# Fitting a minibinder to an archaeal deaminase

The surface this binder covers is part helix and part sheet. A helix offers greasy side chains followed by a pair of arginines, and beside it lie strands rich in aromatic residues, bordered by loops. It belongs to a CMP/dCMP-type deaminase domain-containing protein from a Euryarchaeota archaeon.

Target sequence: MGKIERPSLESLIMDFTMSLTRRATCKRFQVGCVITSEDMTQIYGFGYNGTAKGLSHDDCRADQQGLCGCVHAEVNALIKVRANDPRKVVFVTAQPCVTCAKAIVNSGVSKVYYRATYRSDEGLDVVRKVGIDVERV

Starting 70-residue minibinder: NNYRPSVEEMMILHFMVENGEIDVDSPDFTVDVLGDAFAEKAGPDGVELVSALRNNPVVRDMVLELVQGQ

Here is the predicted structure of the unmutated complex.
């Protein structure tokens, strides 16, 4: 009997979020972020990492190794959210850094999905410590 | 009105552009071009999004950021 494979909704949304990374302007590390309602039917915001609006991409390159001046995908997504929903879901293509994790904690988020691991789990530890559910997809 | 696009609607729009069905960088591109293409793909289920693209600047700006970038 053949298997009909249907990807999960969270997997489809993560694949969409990965597709957004192609628009990232950071030359070293491409990250995308999508923020949805708790039932994952509505998009509240999205973004990818890049320089601040109106600034040159070349400024990022001058900072080198961990001092990139780009705005992180999570921040770009969160600042566009207009909804007051306290139980939003975050999809991020790479696990968040500590700074972005703190922004997530302060933004009314109930669940974080991530895909790629990156150097340190410190950001995930922050998210978990406050009781937000975290799942790799 | 308070219409908010669904995840599905936003994914359709994104992949229409990614797949080359719409050229958002064309000098002939307009919101109406995008709306007409979406309506052709989505049929009757797309009417609310098409109306929001024309009449709701919050929805329109969100969709344009999705398909054209920031």

Nothing here is measured in a lab: the structures are predicted, and each effect is judged by how the model scores the interface. Every step makes one or two replacements in the running best and is compared with it.

## The opening loop and the two contact helices

What happens with R4->F + E65->D? Predicted affinity increases, and this design becomes the running best. In the binder's opening loop, arginine rests on target Q42 and Y44. Phenylalanine keeps both, reaches A83 and adds a backbone hydrogen bond to Q42, while binder P5 gains a backbone bond to target I43. In helix 4, the shorter D65 retains the contact with target F46 and the salt bridge to K80. This step alone cannot divide the credit.

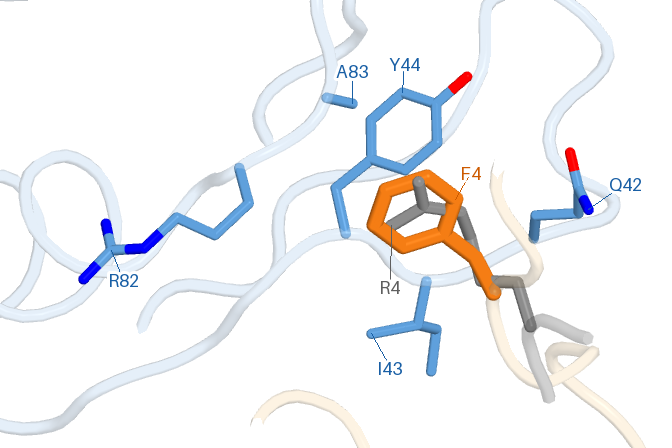
R4->F beside target Q42, I43, Y44, R82 and A83, with the old side chain gray, the new one orange and target residues blue. These views use one predicted model apiece and draw its polar contacts as dashes; the text counts only contacts that most of the models share.

How does F15->H + Q68->Y fare? It scores about level with the running best and is set aside. Binder F15, in helix 1, only grazes target S19, and histidine finds no lasting partner. In helix 4, tyrosine brushes target R23 just as glutamine does. Both positions seem too peripheral for these replacements to matter.

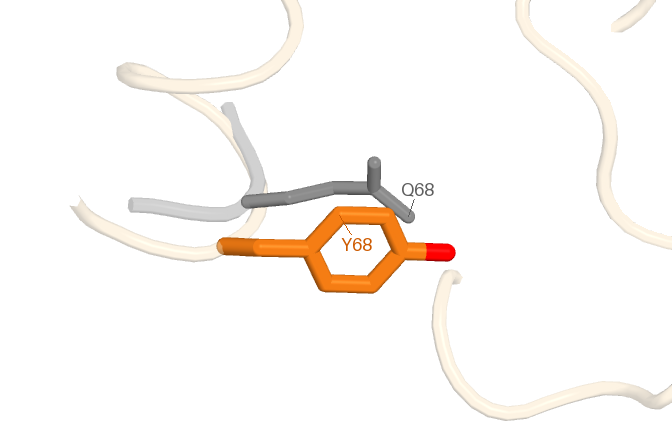
Q68->Y, with no target residue near enough to draw.

## Helix 4 and the loop along the sheet

What about L66->F? The variant underperforms in silico. Binder L66 in helix 4 sits on a hydrophobic patch formed by target F16, L20 and F46. Phenylalanine touches all three and adds a backbone hydrogen bond to R23, but binder V7 loses target Q42. The larger ring may shift how the whole binder sits.

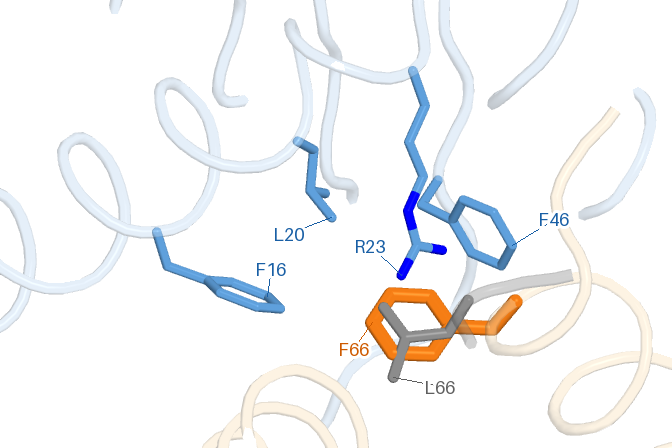
L66->F among target F16, L20, R23 and F46.

Where does D65->A + G69->Q lead? To a design that is predicted to bind worse. Alanine still touches target F46 but has no polar group to offer K80. In the binder's tail, glutamine leans on target R23 where glycine skims Y48, and neighbouring Q70 loses its backbone hydrogen bond to Y48. Either replacement could be responsible.

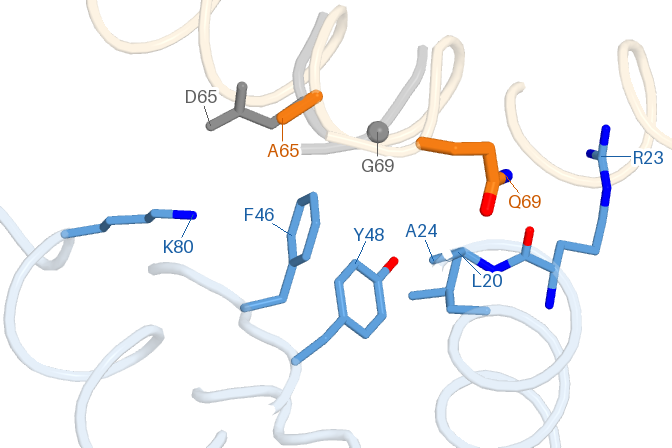
G69->Q and D65->A near target R23, F46, Y48 and K80.

What does F4->R, a return to the starting residue, do? It scores below the running best. The binder's phenylalanine lies against target Q42, Y44 and A83, whereas arginine makes only glancing contact with Q42, I43 and R82. This isolates position 4 and supports keeping the ring, which probably settles on this surface better than a flexible, charged chain close to the target's own R82.

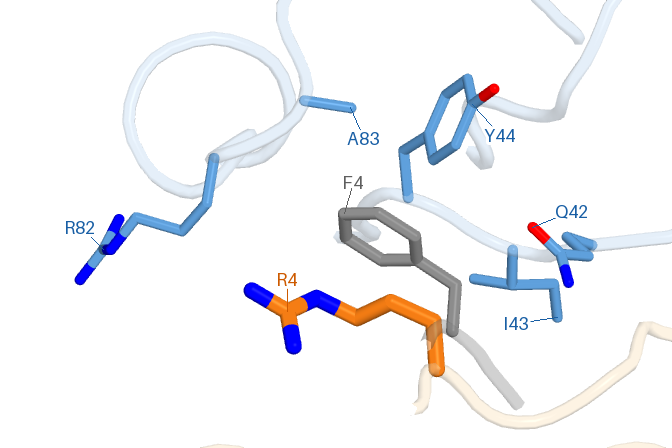
F4->R next to target Q42, Y44, R82 and A83.

And P5->F + L66->E? The pair is far inferior by the score, and the model can no longer place the binder with confidence. Before the change, the backbone of P5 bonds to target I43, and L66 covers the hydrophobic patch. Losing proline's stiffness or pushing a charge into that patch could each be costly, but there are no reliable new contacts to inspect.

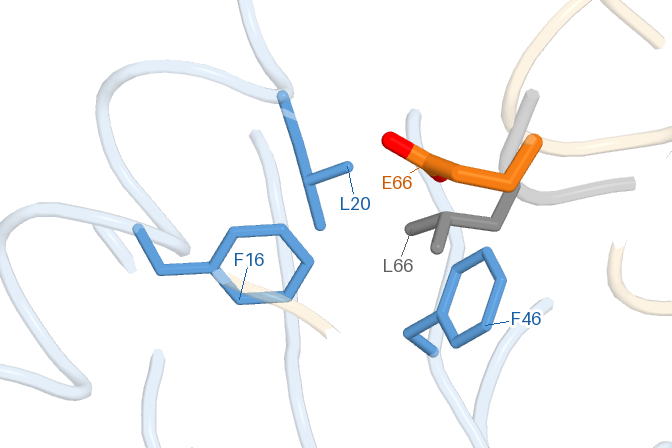
L66->E with target F16, L20 and F46.

How does L66->V compare? Predicted affinity decreases. Valine is still hydrophobic and still meets target L20 and F46, but it loses F16. One carbon shorter, and less comfortable in a helix, it apparently cannot span the patch as leucine does.

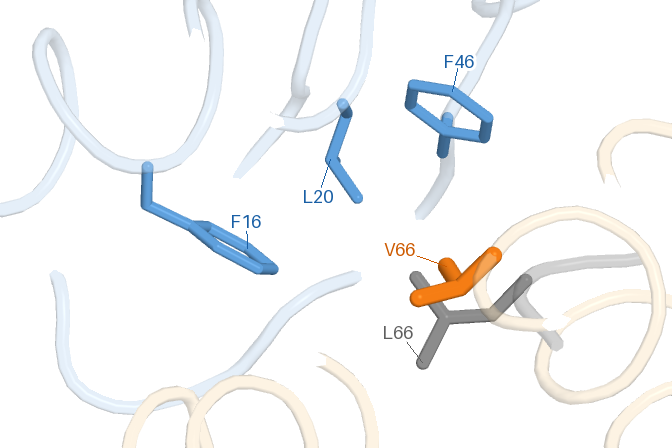
L66->V facing target F16, L20 and F46.

What comes of P5->I + L66->T? The design scores far below the running best, with no trustworthy binding arrangement. Isoleucine removes the ring that restrains the binder's backbone opposite target I43, and threonine offers a short, polar side chain to F16, L20 and F46. Their separate costs are unknown.

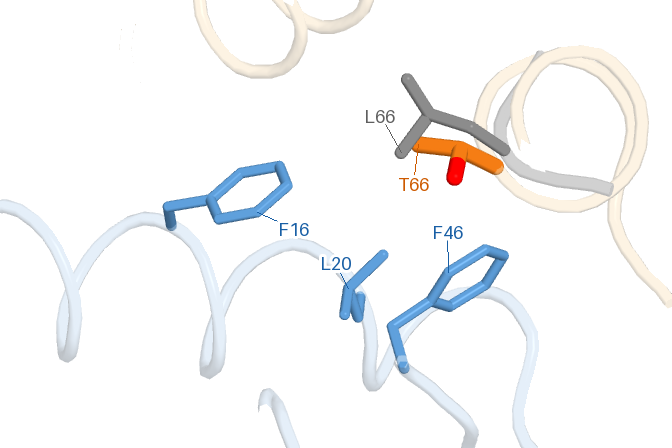
L66->T alongside target F16, L20 and F46.

What is the effect of L66->Y? It is predicted to bind worse. Like phenylalanine, tyrosine keeps the three hydrophobic partners and bonds through its backbone to target R23. Binder M10 gains target F16, but V7 loses T41, backbone hydrogen bond included, along with Q42. Both aromatic replacements disturb V7, suggesting that bulk here is paid for across the interface. L66 stays.

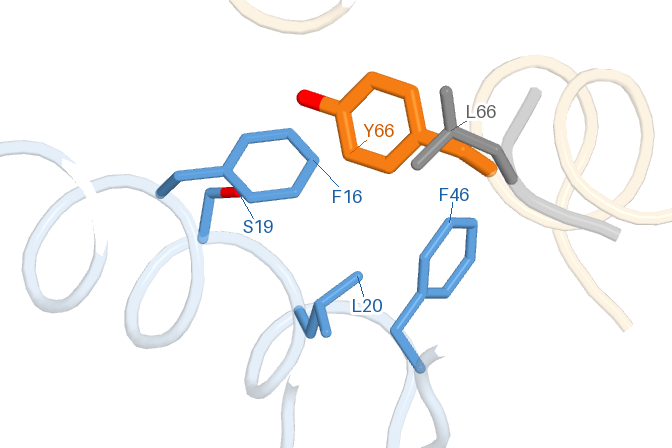
L66->Y near target F16, S19, L20 and F46.

## Helix 1, helix 3 and the edges of the site

Does G46->S in the binder's helix 3 make a difference? It outperforms the running best in silico and takes its place. Neither glycine nor serine holds a contact with the target, and the only gain is between binder M11 and target L12. The contacts do little to explain the result, though serine may steady the helix by limiting backbone freedom.

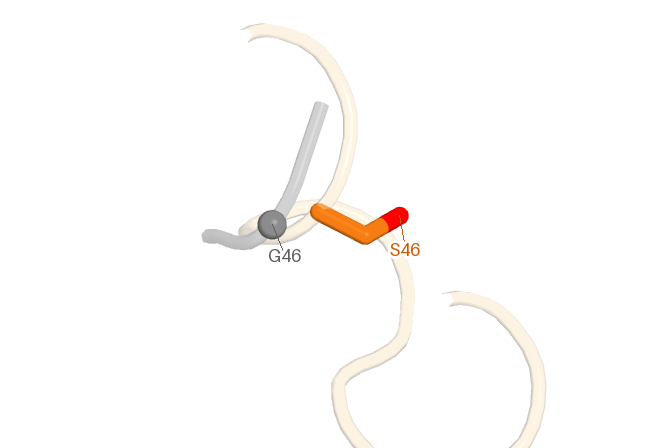
Binder G46->S, with no target residue within drawing range.

How does M11->W + Q68->D turn out? Predicted affinity is essentially unchanged, so neither is kept. In helix 1, tryptophan adds target D15 to methionine's partners, L12 and F16, while position 68 still only skims R23. Elsewhere, gains and losses seem to cancel: binder V7, for example, picks up target L12 but drops its backbone bond to T41, and H14 no longer lies against S19.

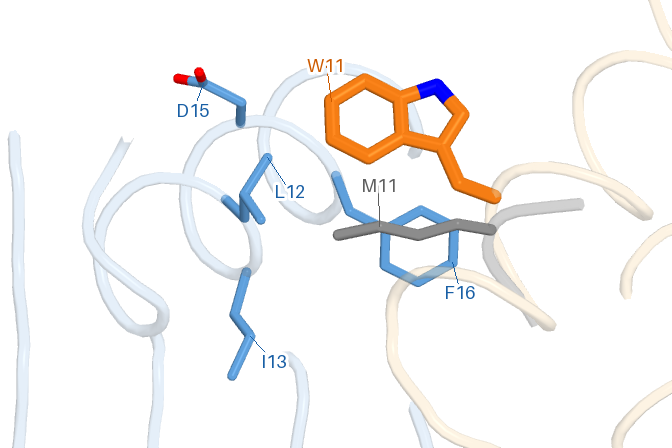
M11->W beside target L12, I13, D15 and F16.

What follows from E18->A + G69->N? Predicted affinity decreases sharply. Binder E18 in helix 1 forms a salt bridge with target R22, and alanine leaves no lasting contact there. In the tail, asparagine makes a backbone hydrogen bond to target R23, but binder Q70 loses its bond to the backbone of Y48. The damage could come from either site or both.

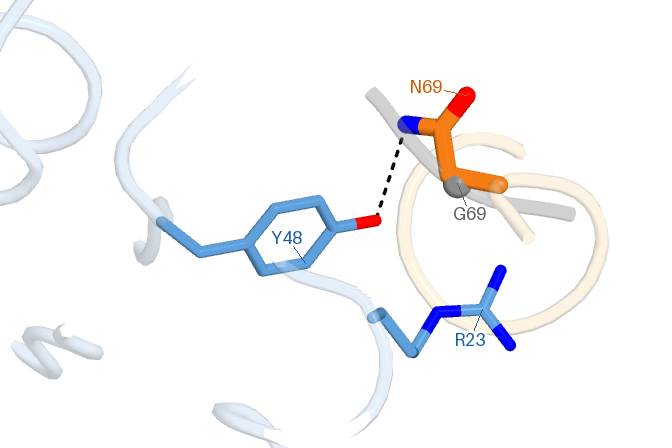
G69->N with target R23 and Y48.

How about V58->Y + L66->A, both in helix 4? The result is inferior by the score. Tyrosine keeps valine's contact with target R82 and adds a hydrogen bond to the backbone of Y44. Alanine touches F46, which is also leucine's one firm partner in this model. Meanwhile, binder F4 and Q70 lose their bonds to target Q42 and Y48. A cost from shrinking L66 would fit the valine result, but it is not isolated here.

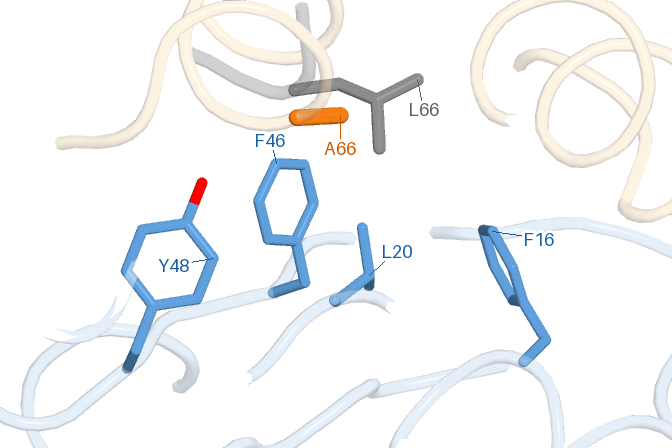
L66->A near target F16, L20, F46 and Y48.

What does P5->A + M11->P bring? It underperforms heavily in silico, and the binder's placement becomes uncertain. Alanine may loosen the loop that bonds to target I43. Proline removes the methionine resting on target L12 and F16, and because it lacks a backbone NH, it may also kink helix 1.

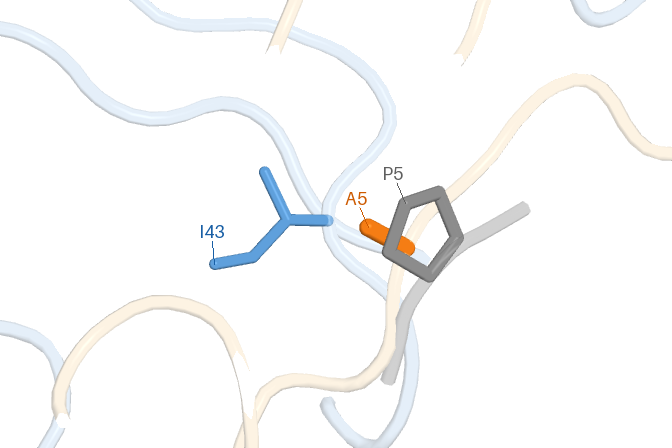
P5->A opposite target I43.

And E18->L by itself? It scores above the running best and is carried forward. The salt bridge to target R22 disappears, and leucine lies against that arginine instead. Arginine has a hydrocarbon stalk beneath its charged tip, which may suit leucine, and leucine also favours helices. So the salt bridge is dispensable, and its loss alone is unlikely to explain the earlier drop with E18->A + G69->N.

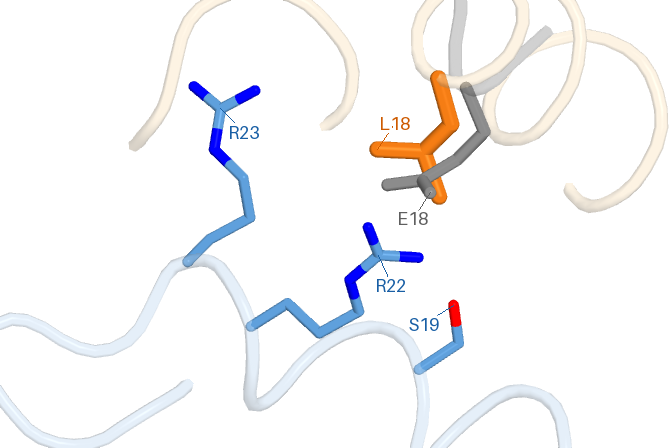
E18->L beside target S19, R22 and R23.

## The target's sheet and its neighbouring loops

What is the outcome of M62->F + Q68->K in helix 4? The design is predicted to bind worse. Phenylalanine extends methionine's contacts from target Y44 and F46 to I43 and G45, and lysine keeps the backbone bond to R23. Binder F4, however, leaves target Q42 and Y44 and meets R82. The new ring may be crowding it out, though a positive lysine near R23 could also contribute.

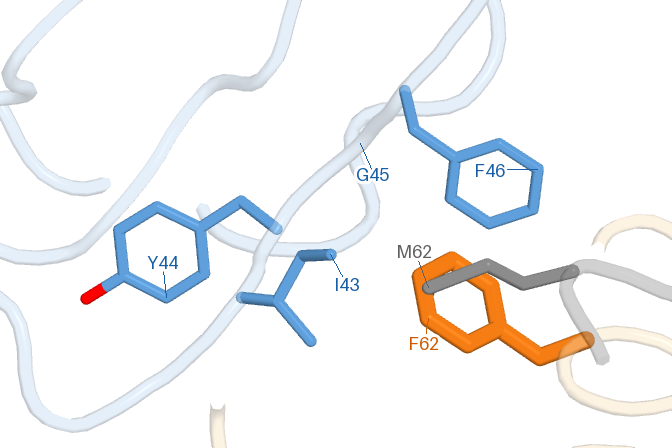
M62->F over target I43, Y44, G45 and F46.

Does Y3->D matter? The score barely moves, and the running best stands. Neither residue in this part of the binder's opening loop has a consistent target partner. Small gains elsewhere, such as binder M11 reaching target I13, bring no clear benefit.

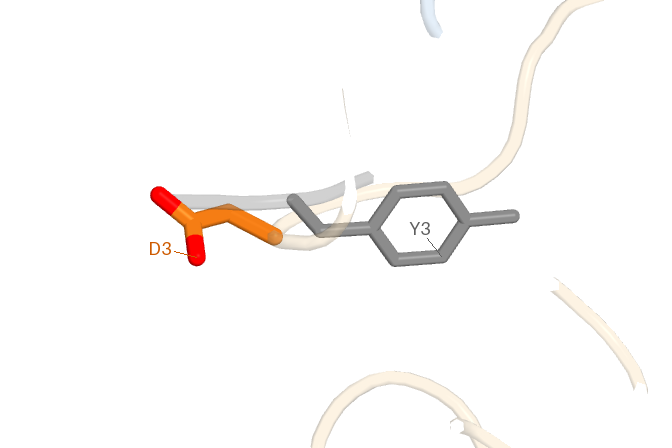
Y3->D, with no target residue close enough to show.

What about S6->Q? It is predicted to bind about as well and is not kept. Serine and glutamine both just brush target T41 and Q42 from the opening loop, so the longer polar side chain seems to find nothing more to hold.

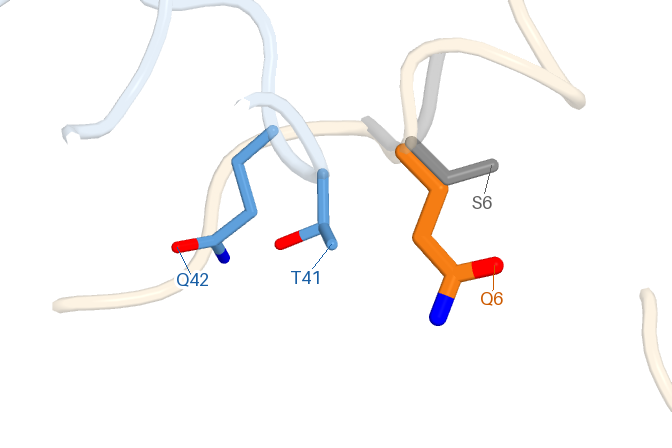
S6->Q near target T41 and Q42.

How does S6->N + D65->Q perform? It is superior by the score and becomes the running best. Asparagine only grazes target T41 and I43. Glutamine gives up the salt bridge but stays against target K80 and F46, and it hydrogen-bonds to the backbone of F46, where its amide can act as a donor as aspartate cannot. The loop also shifts: binder N2 takes over from F4 in bonding to target Q42, F4 gains I43, and V7 trades T41 for L12. Q65's new bond is a plausible cause, but neither replacement is tested alone.

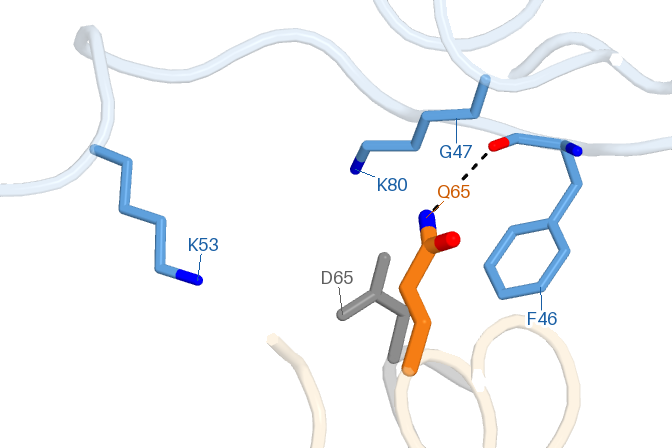
D65->Q with target F46, G47, K53 and K80.

## What this surface asks of a binder

The best design overall carries R4->F, S6->N, E18->L, G46->S and E65->Q. It scores far above the start, and its predicted interface is confident.

Its sequence: NNYFPNVEEMMILHFMVLNGEIDVDSPDFTVDVLGDAFAEKAGPDSVELVSALRNNPVVRDMVLQLVQGQ

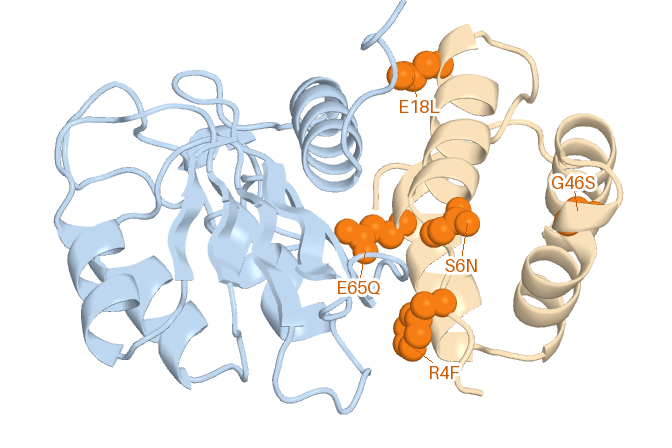
The final complex, with the target pale blue, the binder pale orange and side chains that differ from the start as orange spheres.

The predictions favour a hydrophobic centre of well-matched size. Binder V7, M10, M11, M62 and L66 together cover target L12, I13, F16, I43, Y44 and F46, while H14 hydrogen-bonds to S19 and V58 meets R82. At position 66, leucine scores above both the smaller valine and the larger aromatics.

In the opening loop, they favour phenylalanine over arginine at position 4, against target Q42, I43, Y44 and A83. P5 is worth keeping for its backbone pairing with I43: every design that replaces it loses a confident placement, although each also alters position 11 or 66.

At the rim, neither starting salt bridge proves necessary in the models. Leucine is preferred to glutamate at position 18, even though it is not among the final model's firm contacts, and neutral Q65, introduced with N6, can bond to the target's backbone. Serine is favoured over glycine at binder position 46, away from the interface, while positions 3, 6, 15 and 68 appear fairly tolerant.

The predictions argue against bulk that displaces the opening loop, and they suggest caution with proline inside helix 1, polar residues at 66 and replacements of G69, all seen only in pairs. Extra contacts at one position are worth little when the rest of the binder has to give up its own.